The starting design was a 72-residue minibinder that laid two helices against a TetR family transcriptional regulator C-terminal domain-containing protein from Mycobacteroides abscessus. Everything said here about structure and binding comes from computational prediction, not measurement.

Target sequence: QTELVLAAQPTLTQIDSMDGVEQWAQAILANHDVPGGPFGSMAAELKNDPAYQPALAAAFGQWQSLLADGLIRMQDRGHLDPHEDPQRLAAAVLATLHGGMLMGRATMDITVLRDSLEMALDSIRRALRD

Starting binder: SLEKVKKYSKLLKRALEIGKDALEELNKRLAESTDEKEKKKIEAQIDNTIGEAPFFVAFFKDRIKEALEEMN

Predicted starting complex, target first:
């Protein structure tokens, strides 16, 4: 289960720089060129399945943990403010990503996701050390 | 229950078909493309499709496992 998710997101598991974060974000945006992506109809069908939302939340929690690990690596290398909380940053990014995907699908407009993700990435950029 | 196993097995099959169809279309577009920026975008779309499919496959496999355990 975990290995399948990790294999599908190599850009996320390998993050150790801001460039890595940007590459991960671009991969997400590329898949939403068509609103909802190839699985949009399946996601819509499952929205009322009581097992779906907890499983989706767990998947986002896993992505959040992986992003936090990447931010920690950045912090260890001196790229990120040592007083910043990588878990809090990752949580903010994943909450924004989740909301942006939901709204982008609801409005049939990729710009909702793109703008949301850019704002979330700005929170990391503000935590960078010069 | 057997009804749950049948339901989630059908959905698992659909998730695999959706992933297969999306990847076939994207690979076809990649092979036809002559623009490097377009190719890079298509490759990113393939990567993310590969990322979404495993979630749905794992979700349905877990639902089937649970349903089978309920029958015992």
């Amino acid at each position: 289960q975990t290995e399948l998710v990790l294999a599908a997101q190599p850009t996320l598991t390998q993050i150790d720089s801001m460039d890595g974060v940007e590459q991960w974000a671009q991969a997400i945006l590329a898949n939403h060129d068509v609103p909802g992506g190839p699985f949009g109809s399946m996601a819509a069908e499952l929205k009322n399945d009581p097992a779906y939302q907890p499983a989706l939340a767990a998947a986002f929690g896993q992505w959040q943990s992986l992003l936090a690990d990447g931010l920690i690596r950045m912090q260890d290398r001196g790229h990120l403010d040592p007083h910043e909380d990588p878990q809090r940053l990752a949580a903010a990014v994943l909450a924004t990503l989740h909301g942006g995907m939901l709204m982008g699908r609801a409005t049939m407009d990729i710009t909702v996701l793109r703008d949301s993700l850019e704002m979330a990435l700005d929170s990391i950029r503000r935590a960078l050390r010069d | 229950s057997l009804e749950k196993v049948k339901k989630y097995s059908k959905l698992l099959k659909r998730a695999l078909e959706i992933g297969k169809d999306a990847l076939e279309e994207l690979n076809k577009r990649l092979a036809e493309s002559t623009d490097e920026k377009e190719k890079k975008k298509i490759e990113a779309q393939i990567d993310n499709t590969i990322g979404e499919a495993p979630f749905f496959v794992a979700f349905f496999k877990d639902r089937i496992k649970e349903a089978l355990e309920e029958m015992n």

The binder's second helix set F55, F56, F59 and F60 into a largely hydrophobic surface that included target F39, M42, L46, Y52 and L56. From its first helix, A15 and I18 rested on target M42, R14 paired with target E45, and K7 and Y8 reached target D49. This design was the current lead at the outset.

The R14→Q mutant was predicted to behave as a binder equivalent to the current lead, which stayed in place. Arginine had lain against target M42 and formed a salt bridge with E45, whereas the shorter, neutral glutamine only grazed M42. The ion pair apparently contributed little, as is common where water competes for charges.

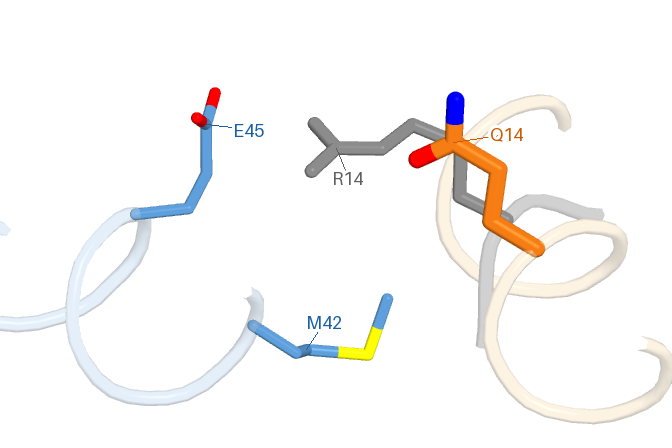
R14→Q beside target M42 and E45, with the old side chain gray, the new one orange and target residues blue. Throughout, dashed lines are the polar contacts of just the one model drawn; the description keeps to bonds found in a majority of the models.

After R63→A, on the second helix, the modelled interface was plausibly far less stable, and the binder could not be placed reliably. Arginine had leaned on target A51, which a methyl group might not reach. That modest contact does not explain so large a loss.

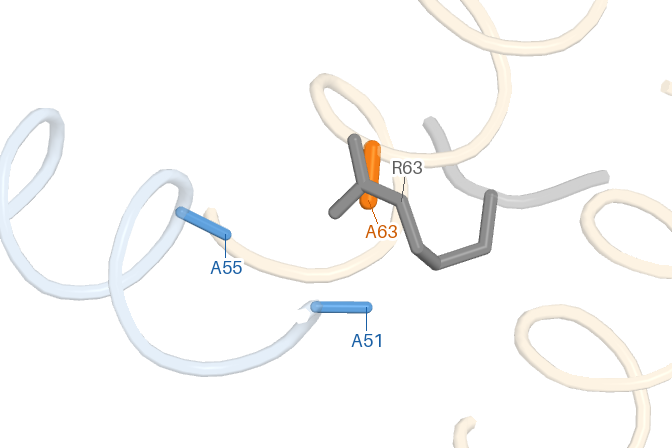
R63→A with target A51 and A55.

For I18→V, A53→Q, F55→L and F59→I together, the model indicated severely impaired binding, with no dependable placement. Binder I18 and A53 had touched target F39, while the two phenylalanines had covered the patch around target Y52 and A55. Smaller side chains may have left this surface underfilled, though no single substitution could be blamed.

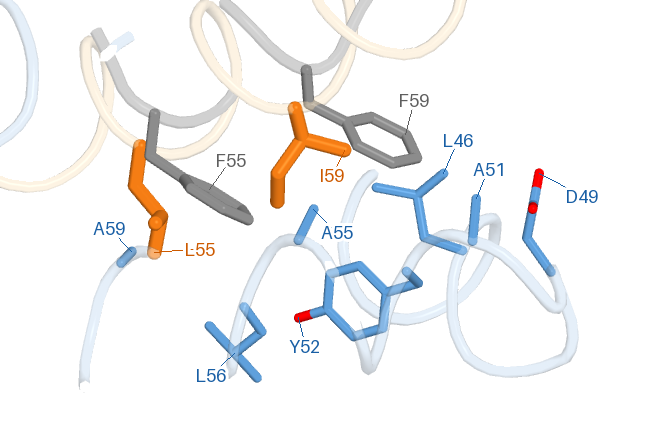
F55→L and F59→I near target L46, Y52, A55 and L56.

The interaction made by the D47→N, I50→K mutant was predicted to gain strength, and it became the current lead. Both original residues, on the second helix, had merely brushed target A8. Neither replacement held a steady contact, and binder Q45 lost its hold on target A30. The contacts therefore offered no explanation for the gain.

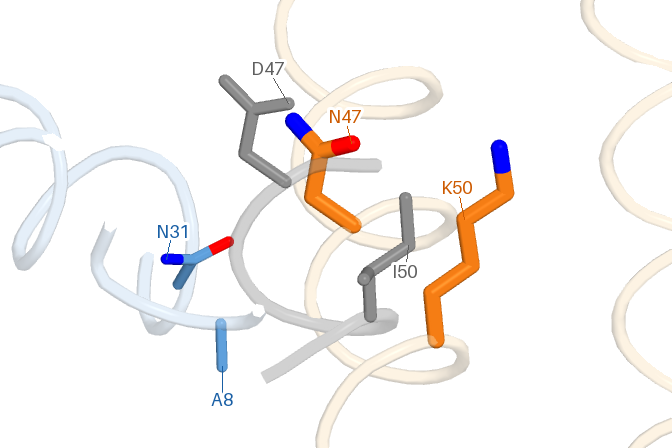
D47→N and I50→K with target A8 and N31.

Combining Q45→R, N48→S, E52→P and F59→L gave a probable large impairment in the prediction, and no convincing complex emerged. Binder Q45 and N48 had made only glancing contacts, but E52 had lain on target F39, and F59 had spanned target L46, A51, Y52 and A55. Proline might have disrupted the helix, or leucine covered too little of the patch.

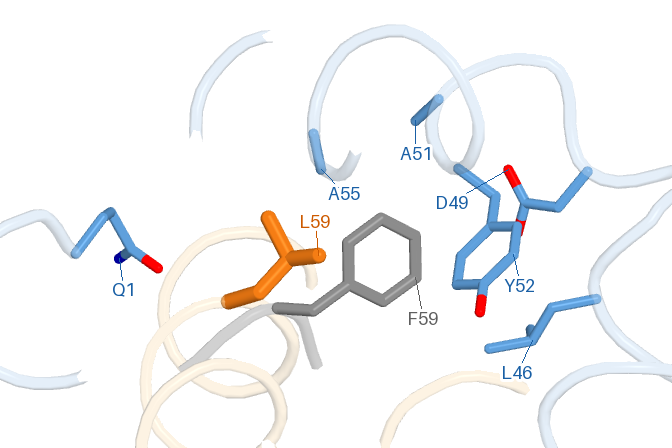
F59→L, laid onto the earlier pose, near target L46, A51, Y52 and A55.

The mutant carrying K39→R, N47→D, K50→I and A58→Q was computed to bind much like the current lead and was not kept. The restored aspartate skimmed target A8 and T11, the restored isoleucine met P10, and binder position 39 still had no steady partner. Q58 reached target L4 as binder P54 left it, so the exchanges may have balanced out.

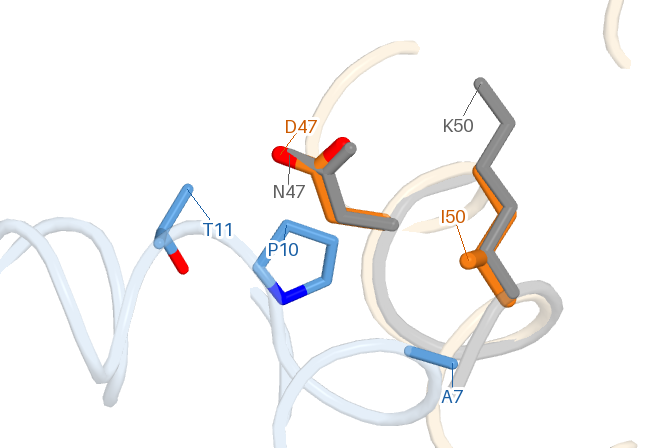
N47→D and K50→I with target A7, P10 and T11, the old binder laid onto the new pose.

With K7→N and F56→I, the predicted interface was much less stable, and the binder's position became uncertain. K7 had no steady contact in the current lead, whereas F56 sat among target F39, M42, A43, L46 and Y52. Exchanging that broad ring for a short, branched side chain was the likelier cause, although the substitutions were not separated.

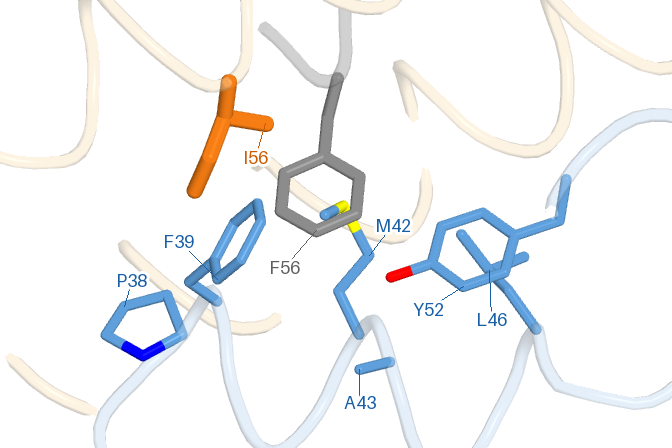
F56→I among target F39, M42, A43, L46 and Y52.

Modelling of I18→F indicated impaired binding. Isoleucine had rested on target P38 and F39, and phenylalanine added M42. However, binder R14 came away from target M42 and binder A22 from target P38, suggesting that the ring gained its contact by displacing its neighbours on the first helix.

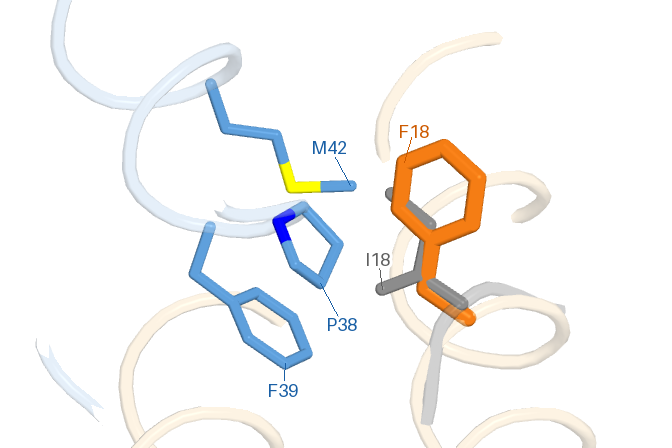
I18→F with target P38, F39 and M42, the old binder laid onto the new pose.

The interaction of the L11→K, R14→E, A15→L, F56→Y mutant was expected to lose much of its strength. K11 took over the salt bridge to target E45, E14 made no steady contact, and L15 met target F39 instead of M42. The binder shifted, Y56 and F55 both left target Y52, and Y8 lost its hydrogen bond to target D49. Added bulk and a hydroxyl in the hydrophobic core may have forced the move.

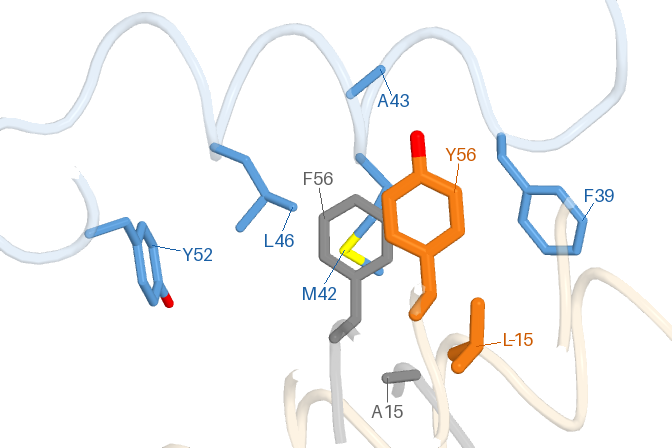
A15→L and F56→Y near target F39, M42, L46 and Y52.

A53→I with D62→G was a probable wash in the model, leaving the current lead unchanged. Isoleucine lay on target F39 as alanine had, and binder position 62 had no steady contact in either form. Despite the loss of contacts with target L4 and A43, position 53 seemed to accept a larger aliphatic group.

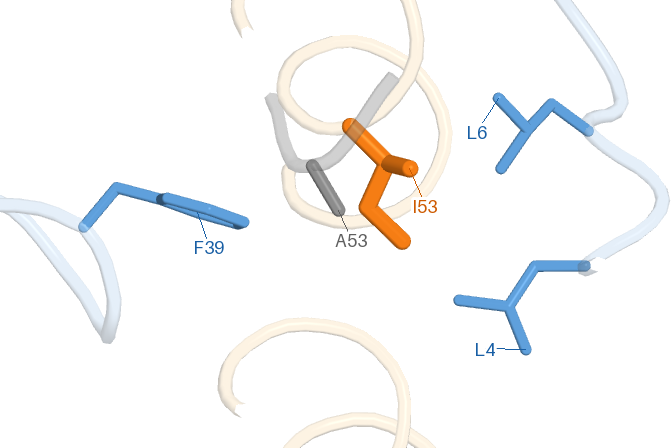
A53→I with target L4, L6 and F39.

The P54→A mutant behaved as an improved binder in the prediction and became the current lead. Alanine kept proline's contact with target L4, and binder Q45 returned to target A30. Because proline lacks the amide hydrogen needed for helical hydrogen bonding, alanine may have steadied the second helix just before F55 and F56.

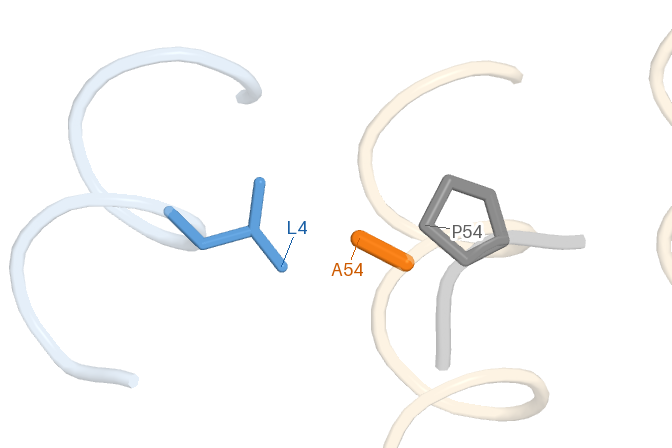
P54→A beside target L4.

After A22→R, N47→D, A53→L and F60→L, the computed interface was plausibly more stable, and this mutant became the current lead. R22 kept the contact with target P38 and added a hydrogen bond to N31. Where N47 had touched target P10, D47 lay along Q9 to T11 and hydrogen-bonded to both the backbone and side chain of T11. L53 stayed on target F39, while L60 kept L46 but gave up M42, now covered by binder L11 and I18. The new polar contacts may have helped, but no substitution could be credited alone.

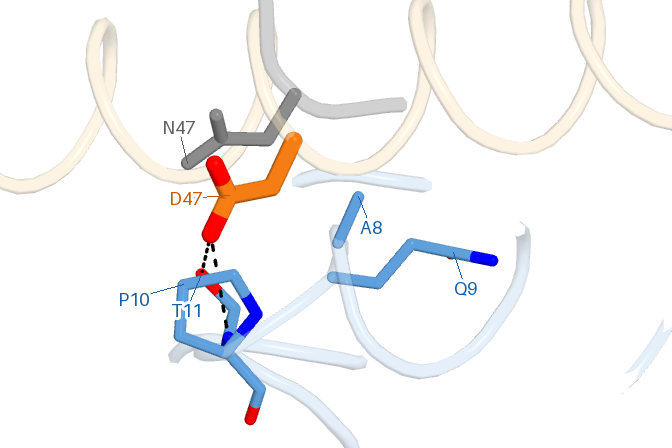
N47→D alongside target A8, Q9, P10 and T11.

The model's verdict on F56→M was impaired binding. Methionine reached the same target residues as phenylalanine, F39, M42, L46 and Y52, but the surroundings rearranged, with binder I18 leaving target F39 and R22 leaving target P38. A flexible chain probably filled this site less well than a rigid, flat ring.

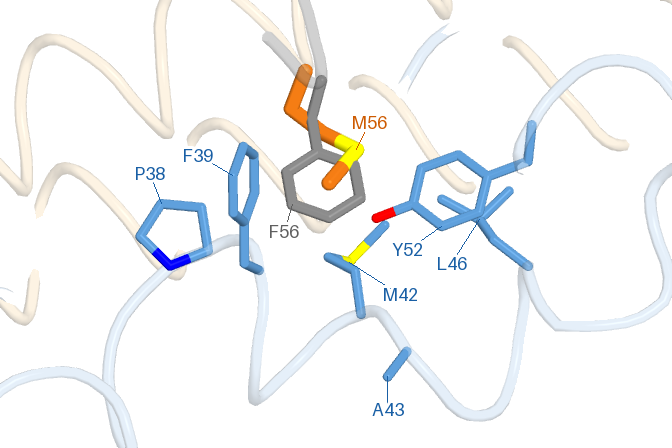
F56→M among target F39, M42, L46 and Y52.

The interaction made by the Y8→F, K40→Y, A54→G, F55→H mutant was predicted to weaken sharply. Without its hydroxyl, F8 lost the hydrogen bond to target D49. Y40 lay on target T11 and Q23 in place of a backbone hydrogen bond to Q23, and G54 scarcely reached target V5, on which alanine had rested. The more polar H55 kept target A55 and A59 but lost Y52 and L56. Any of these could have contributed.

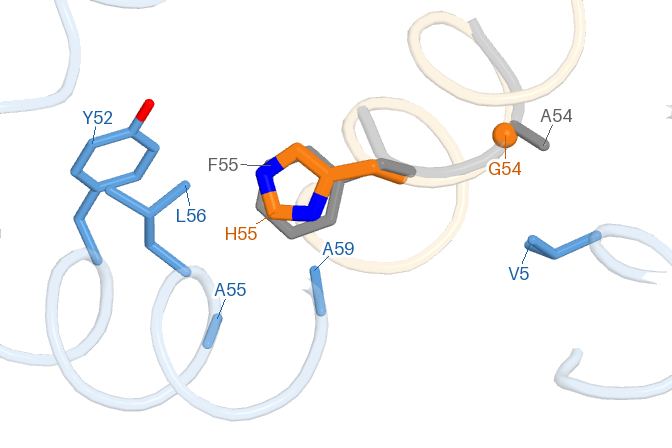
A54→G and F55→H near target V5, Y52, A55, L56 and A59.

F59→Y was a probable impairment according to the model. Phenylalanine had fitted against target L46, A51, Y52 and A55, but tyrosine met target P54, A55 and A58 in a different binding arrangement. The original site perhaps lacked room or a partner for the hydroxyl.

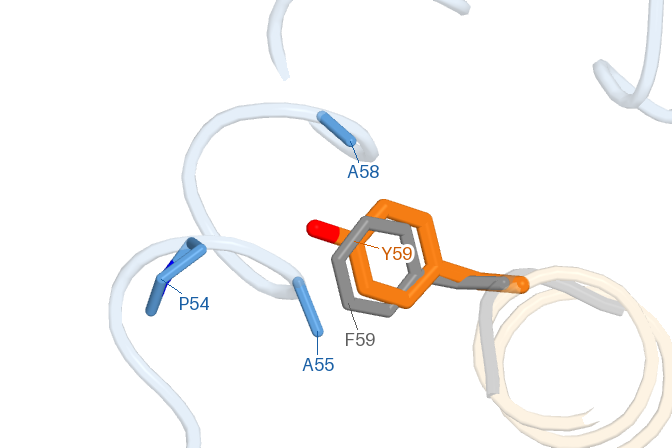
F59→Y with target P54, A55 and A58, the old binder laid onto the new pose.

The A15→N mutant was predicted to behave as a compromised binder. Asparagine still touched target M42, but binder K40 and Q45 lost hydrogen bonds to target Q23 and N31, respectively. A polar amide probably suited the methionine surface less well than a methyl group, and it is also less favorable in a helix.

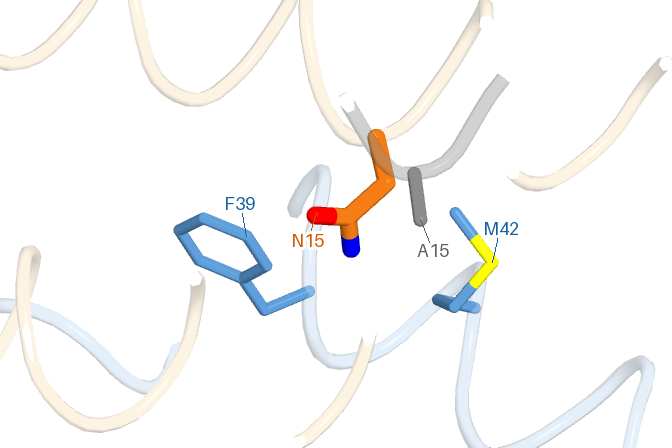
A15→N with target F39 and M42.

The best design overall carried A22→R, I50→K, A53→L, P54→A and F60→L, with position 47 back at aspartate. It was predicted to bind far better than the starting design, through a confidently modelled interface.

Final binder: SLEKVKKYSKLLKRALEIGKDRLEELNKRLAESTDEKEKKKIEAQIDNTKGELAFFVAFLKDRIKEALEEMN

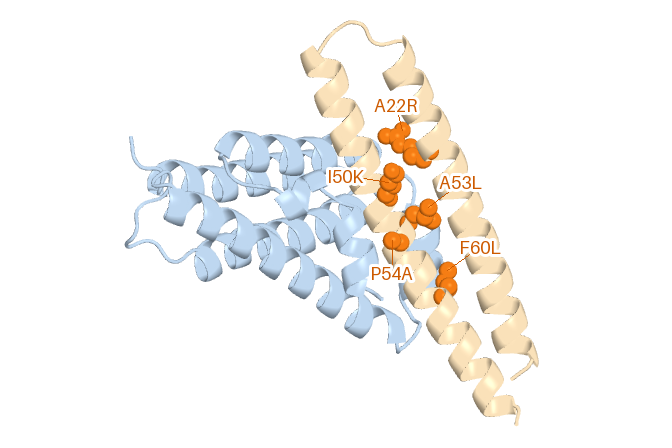
The final complex, with the target pale blue, the binder pale orange and side chains that differ from the start as orange spheres.

For this target, the predictions favored a hydrophobic core of binder phenylalanines: F56 against target F39, M42, L46 and Y52, with F59 and, on less direct evidence, F55 over the patch around target Y52 and A55. Around that core they favored a small nonpolar residue at binder position 15, isoleucine at 18, alanine at 54 and arginine at 63, and they accepted leucine at 53 and 60. At the rim, the best design used Y8, R22 and D47 to hydrogen-bond with target D49, N31 and T11, respectively, while the salt bridge from binder R14 appeared dispensable. They disfavored shrinking the core rings or making them more polar, putting a bulky ring at 18 or an amide at 15, and truncating R63.